The target is an anti-sigma factor antagonist from Kribbella.

Target sequence: MTEYAVADAGTTNGVHAVRLCGEVDLTNATDVREAISRIASPDAAVIVIDLTETAYLDSSGIAMLFHLAERLTQRRQTLRIVVPPNSPLRAALDLTTLPQTIPIQPTLE

Starting nanobody, numbered sequentially rather than by an antibody scheme: QVQLVESGGGLVQAGGSLRLSCGASGTVGRILIMGWYRQASGKQRELVASIAEGGATLYADSVKGRFTISRDNAKNTVYLQMNSLKPEDTAVYYCKARISYGSGSVKYWGQGTQVTVSS

All structures and effects here are computed rather than measured, with each effect resting on how a structure prediction model rates the interface.

What happens when the starting nanobody, the first template, receives L58K and S105P?

The pair is predicted to be severely damaging. In the template, binder L58 in CDR2 rests against target C21, while S105 in CDR3 touches and hydrogen-bonds to target Y56. Proline lacks serine's hydroxyl, and lysine adds charge at a nonpolar contact. Either could matter, but the candidate cannot be placed reliably on the target.

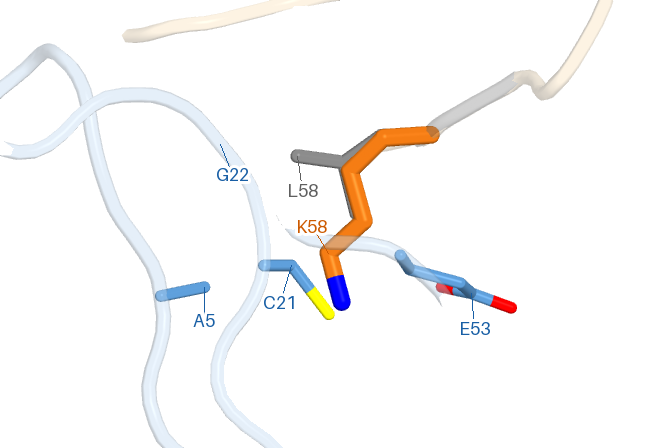
L58K is overlaid on the template's pose near target C21 and E53, with the old side chain gray, the new one orange and target residues blue. Throughout, dashed lines are the polar contacts of just the one model drawn; the text follows the consensus of the predictions, so the two can differ.

How do L58I, R98E and S105N fare together?

They are predicted to impair binding greatly, leaving no dependable pose. Binder R98 in CDR3 forms salt bridges with target E3, E23 and D25 and lies against Y56. Glutamate would probably be repelled by this acidic cluster, though the milder substitutions facing target C21 and Y56 may contribute.

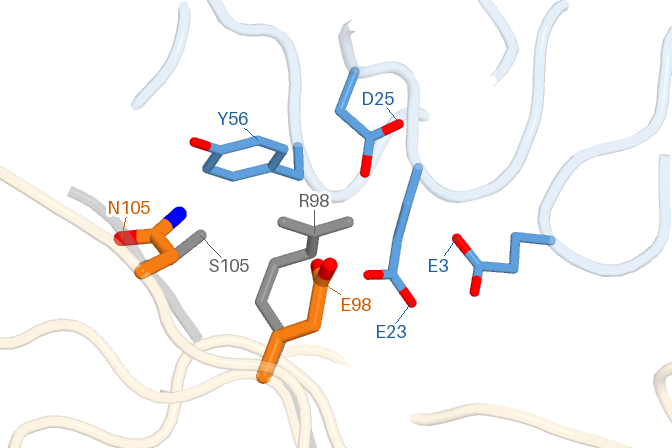
R98E and S105N are laid onto the template's pose beside target E3, E23, D25 and Y56.

What about the hydrophobic trio L58F, R98I and K107F?

This candidate is predicted to diminish binding sharply, and its placement is uncertain. Binder K107 in CDR3 pairs with target E3 and D25, so replacing both it and R98 strips away much of the charge facing those acids. Nonpolar side chains cannot restore salt bridges. The effect of phenylalanine near target C21 is not isolated.

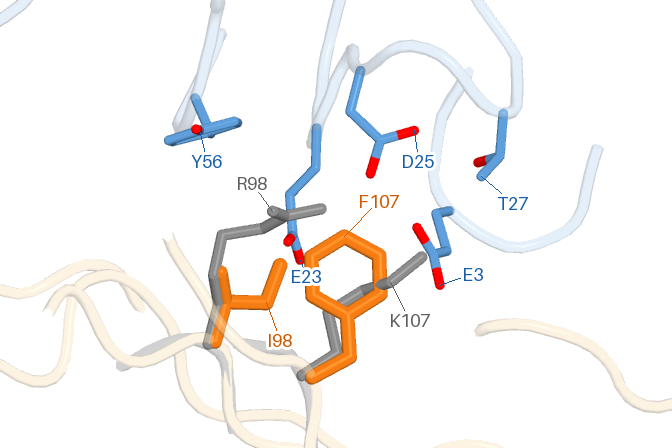
K107F and R98I are superimposed on the template's pose near target E3, E23, D25 and Y56.

What follows from L32T, L58V and R98D?

The combination is predicted to be highly damaging, with no trustworthy binding mode. Binder L32 in CDR1 leans on target Y56, and shortening it and L58 may loosen their nonpolar contacts. Aspartate at 98 also puts a negative charge where arginine meets the target's acids, a plausible source of the loss.

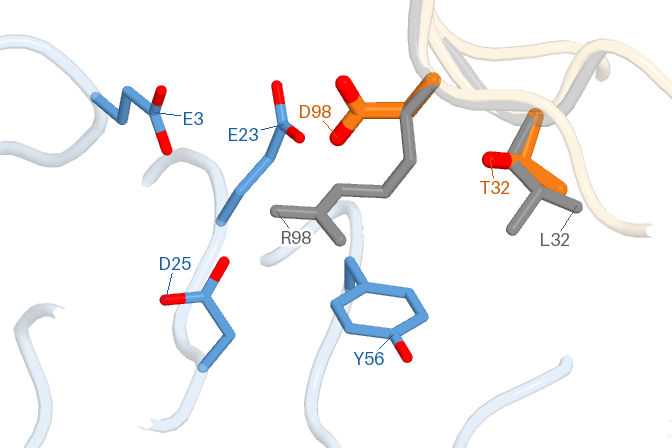
R98D and L32T appear on the template's pose with target E3, E23, D25 and Y56.

What does L58R do on its own?

It is predicted to impair binding, though less drastically. Leucine offers target C21 a compact nonpolar partner, whereas arginine is long and charged. It may find no suitable arrangement in this template, but the pose is too uncertain to tell.

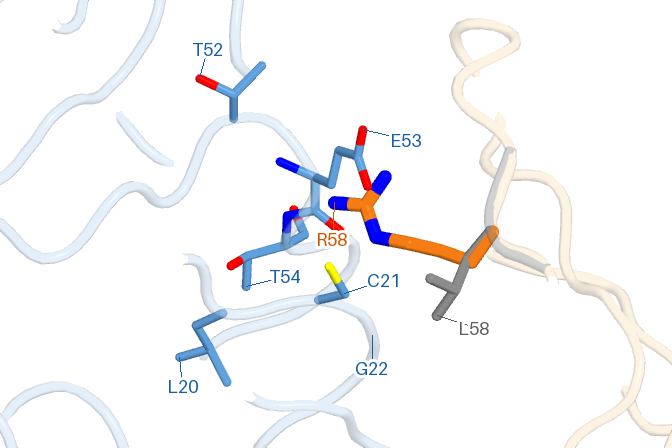
L58R is overlaid on the template's pose near target C21, G22 and E53.

How does the nanobody respond to A52T and R98P?

These substitutions are predicted to diminish binding greatly, and no clear pose emerges. Binder A52 in CDR2 only grazes target A55, so R98 has more contacts to lose. Proline cannot form its salt bridges and may distort CDR3, although threonine could share the blame.

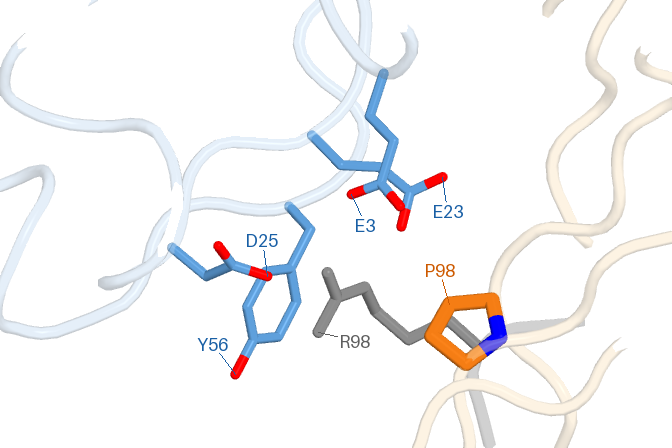
R98P is set on the template's pose among target E3, E23, D25 and Y56.

What if I33D and L58D introduce two aspartates?

They are predicted to be very damaging. Binder I33 in CDR1 sits against target E23 and A55, and L58 against target C21. The candidate has no reliable placement, but trading nonpolar contacts for negative charges beside an acidic surface is probably unfavorable.

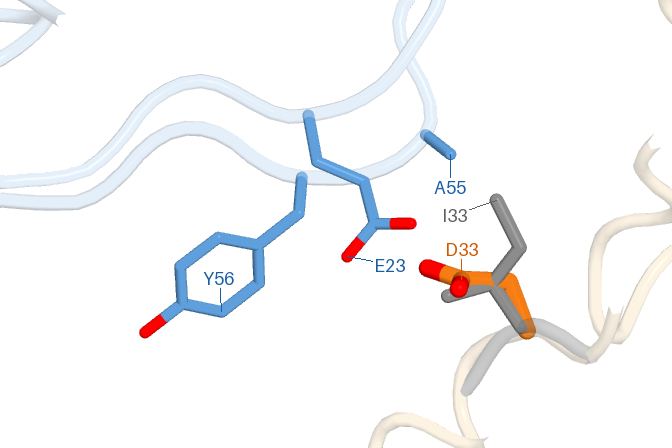
I33D is laid onto the template's pose beside target E23, A55 and Y56.

What is the effect of G29S and M34W in CDR1?

The pair is predicted to be tolerated, with essentially no change. Neither position contacts the target consistently, before or after. Elsewhere, target Y56 gains contact with binder I33 but loses its contact with L32 and its hydrogen bond with S105. Such exchanges may cancel out, and the starting nanobody remains the template.

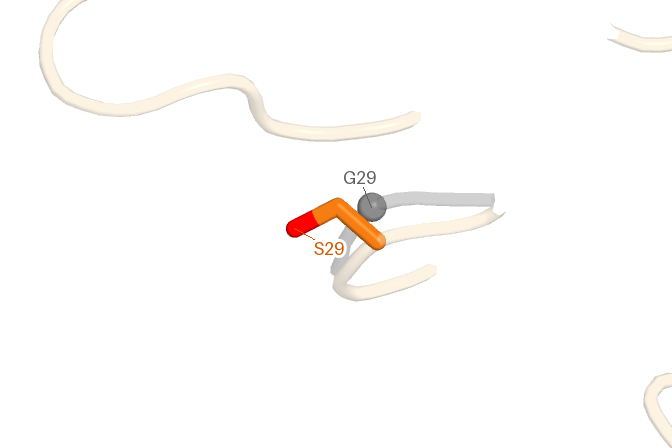
G29S is shown with the old binder laid onto the new pose and no target residue close enough to draw.

How does the single substitution I33T fare?

It is predicted to boost binding. Threonine is branched like isoleucine and still touches target E23, but now also hydrogen-bonds to it. Position 33 gives up target A55, against which binder A52 settles more closely. A hydroxyl beside the acid plausibly explains the gain, and T33 enters the template.

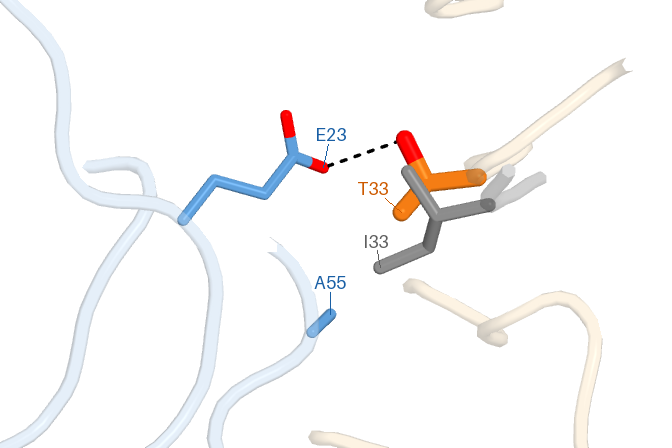
I33T is shown with target E23 and A55.

What comes of enlarging two side chains with A52M and S105W?

This is predicted to impair binding severely. The template's small A52 and S105 sit directly against target A55 and Y56, respectively. Methionine and tryptophan may fit these spaces poorly, and serine's hydroxyl is lost, but without a credible pose the cause stays open.

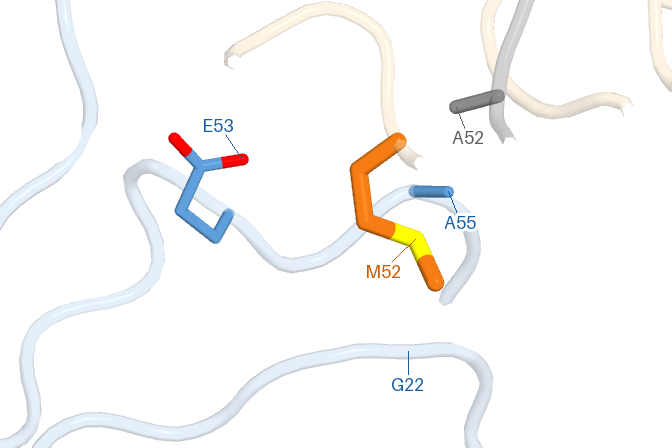
A52M is shown near target G22, E53 and A55.

What happens with K96R and S105E?

The candidate is predicted to be strongly damaging and cannot be positioned with confidence. Binder K96 in CDR3 forms salt bridges with target E3 and E23. Arginine keeps the charge but changes its reach and shape, while glutamate at 105 replaces a small partner of target Y56 with an acid. Either might upset the fit of CDR3.

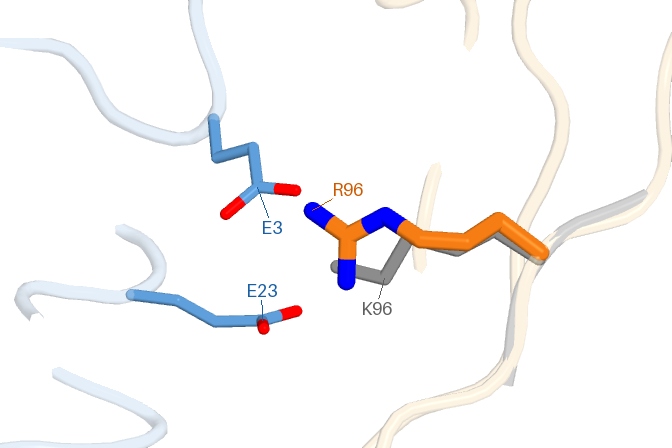
K96R is superimposed on the template's pose beside target E3 and E23.

How do A52I and S105G work out?

They are predicted to be advantageous. Binder I52 reaches target E53 as well as A55, while G105 loses serine's hydrogen bond and only brushes target Y56. The pose shifts: binder R30 hydrogen-bonds to the backbone of target N86, R30 and L32 meet target P88, and R98 loses its salt bridge to target E3. More bulk in CDR2 and less in CDR3 may together permit this seating. Both substitutions are carried forward.

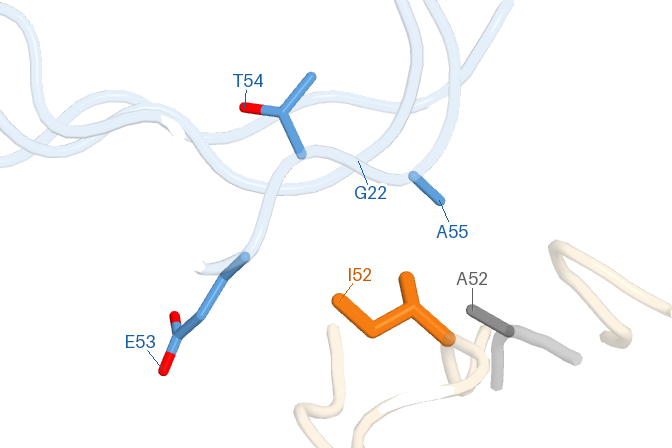
A52I is shown with target G22, E53, T54 and A55.

What do G54S, L58R and S103I bring to this template?

Together they are predicted to improve binding, and all three are kept. Binder R58 retains leucine's contact with target C21, gives up Y4 and forms a salt bridge with E3. In CDR3, position 103 moves from target A91 to L95, a natural partner for isoleucine. Binder 54 still makes no lasting contact. Meanwhile, the backbone of G105 gains a hydrogen bond to target Y56, and T33 loses its bond to target E23. Since L58R alone is unfavorable in the starting nanobody, its effect may depend on the shifted pose, or its companions may supply the gain.

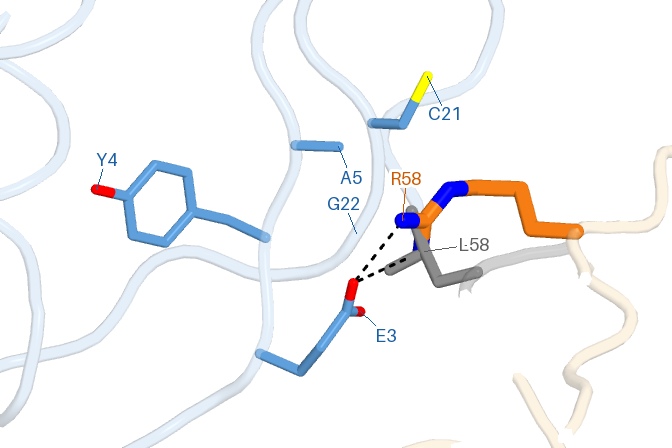
L58R is shown with target E3, Y4 and C21.

What if the binder's CDR2 takes the aromatic substitutions I52F and E53W?

They are predicted to diminish binding substantially. Binder F52 keeps target A55 but exchanges target E53 for G22. Binder W53 spreads across target A55, N86, S87 and P88, where glutamate touches only P88. However, T33 loses target A55 despite regaining its hydrogen bond to E23, and R58 leaves target C21. The rings may displace their neighbors, though the contacts alone do not explain so large a loss.

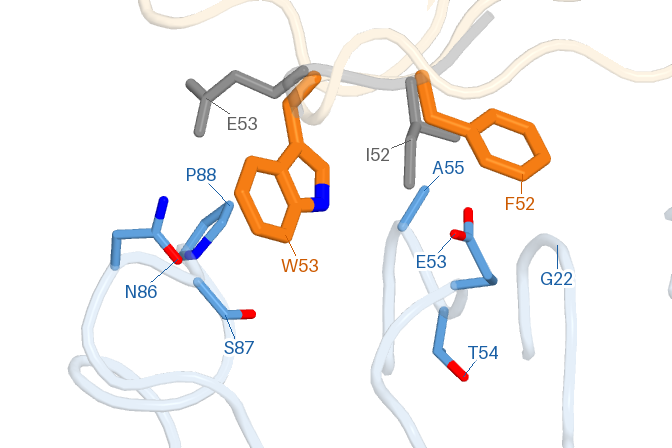
Binder substitutions E53W and I52F are shown with target G22, E53, A55, N86, S87 and P88.

How does a candidate with L32Y and I52V compare?

It is predicted to be heavily damaging, with no well-defined pose. Binder L32 lies against target Y56 and P88, where tyrosine may be too large. Valine shortens the side chain spanning target E53 and A55. The two effects cannot be separated.

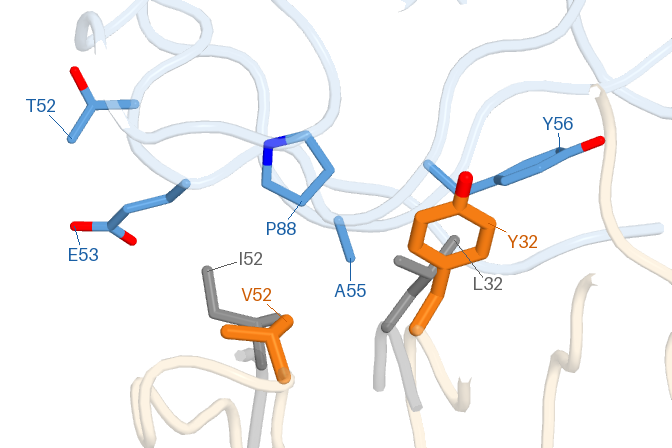
L32Y and I52V are overlaid on the template's pose near target E53, A55, Y56 and P88.

What results from the binder substitutions E53I and R98K?

They are predicted to impair binding greatly, leaving the placement unresolved. In the template, binder E53 touches target P88, while R98 pairs with target E23 and D25 and lies against Y56. Lysine retains the charge but lacks arginine's broad, flat tip, so shape may matter here, unless isoleucine is responsible.

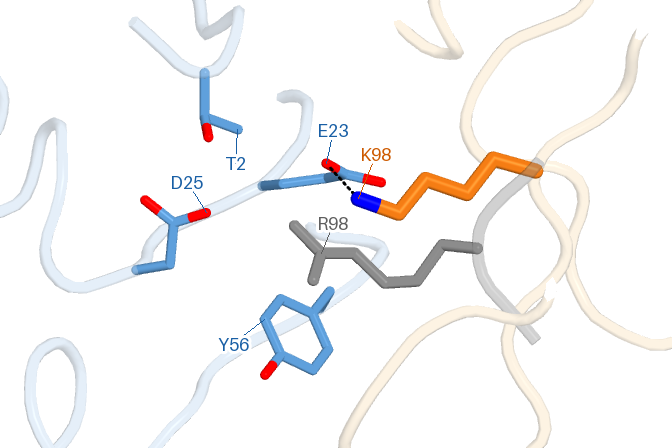
R98K is laid onto the template's pose beside target E23, D25 and Y56.

What does V28I do in CDR1?

It is predicted to be tolerated, leaving binding about the same. Neither side chain engages the target steadily, so the extra carbon presumably has little to contribute. The template keeps valine.

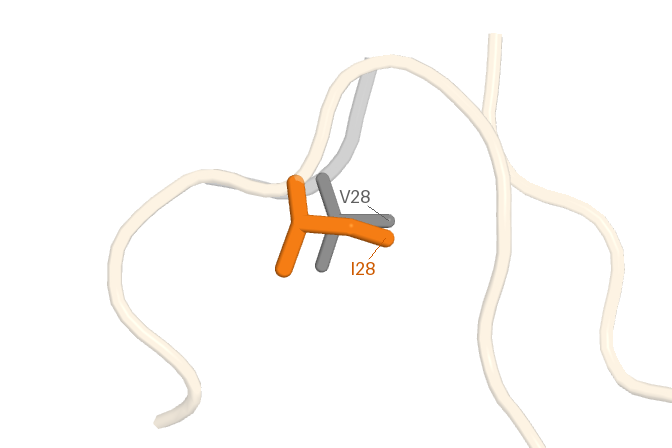
V28I is shown with no target residue near enough to draw.

What happens when T33I is combined with M34W?

The pair is predicted to boost binding and joins the template. The restored I33 touches target E23 and A55 just as T33 does, and threonine's hydrogen bond is already absent in the template, so its hydroxyl may be dispensable. Position 34 has no persistent target contact with either side chain, and binder E53 loses target P88. These contacts do not explain the gain, and neither substitution can be credited alone.

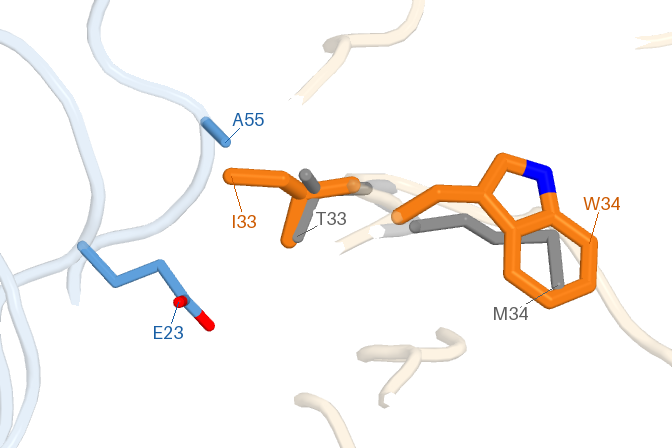
T33I and M34W are shown with target E23 and A55.

This candidate is the best overall and is predicted to bind far better than the starting nanobody, with a confidently modelled interface. It carries M34W, A52I, G54S, L58R, S103I and S105G.

Final sequence: QVQLVESGGGLVQAGGSLRLSCGASGTVGRILIWGWYRQASGKQRELVASIIESGATRYADSVKGRFTISRDNAKNTVYLQMNSLKPEDTAVYYCKARISYGIGGVKYWGQGTQVTVSS

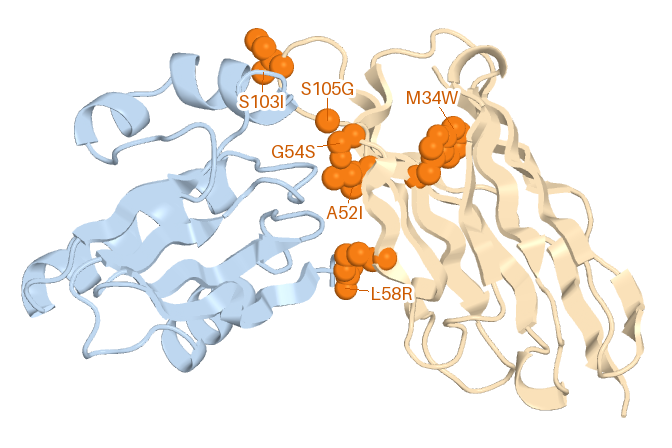
The whole final complex is shown with the target pale blue, the binder pale orange and the side chains that differ from the start as orange spheres.

What, then, does this target want from a binder?

The predictions favor positive charge in CDR3, with K96 pairing with target E23, and R98 with E23 and D25. Around that center they favor medium-sized aliphatic side chains: L32 against target Y56 and P88, I33 against E23 and A55, and I52 against E53 and A55. Threonine also suits position 33 when it can hydrogen-bond. In the final pose, binder R30 meets target P88, R58 rests against target C21, and a glycine at 105 offers its backbone to target Y56.

The predictions disfavor every candidate that replaces R98 or introduces an acid at the interface, as well as those with aromatic rings at binder positions 32, 52, 53 or 105. All of these carry several substitutions, so individual blame is tentative. Preferences at 33 and 58 appear to depend on the surrounding design and are worth reassessing whenever the modelled pose moves.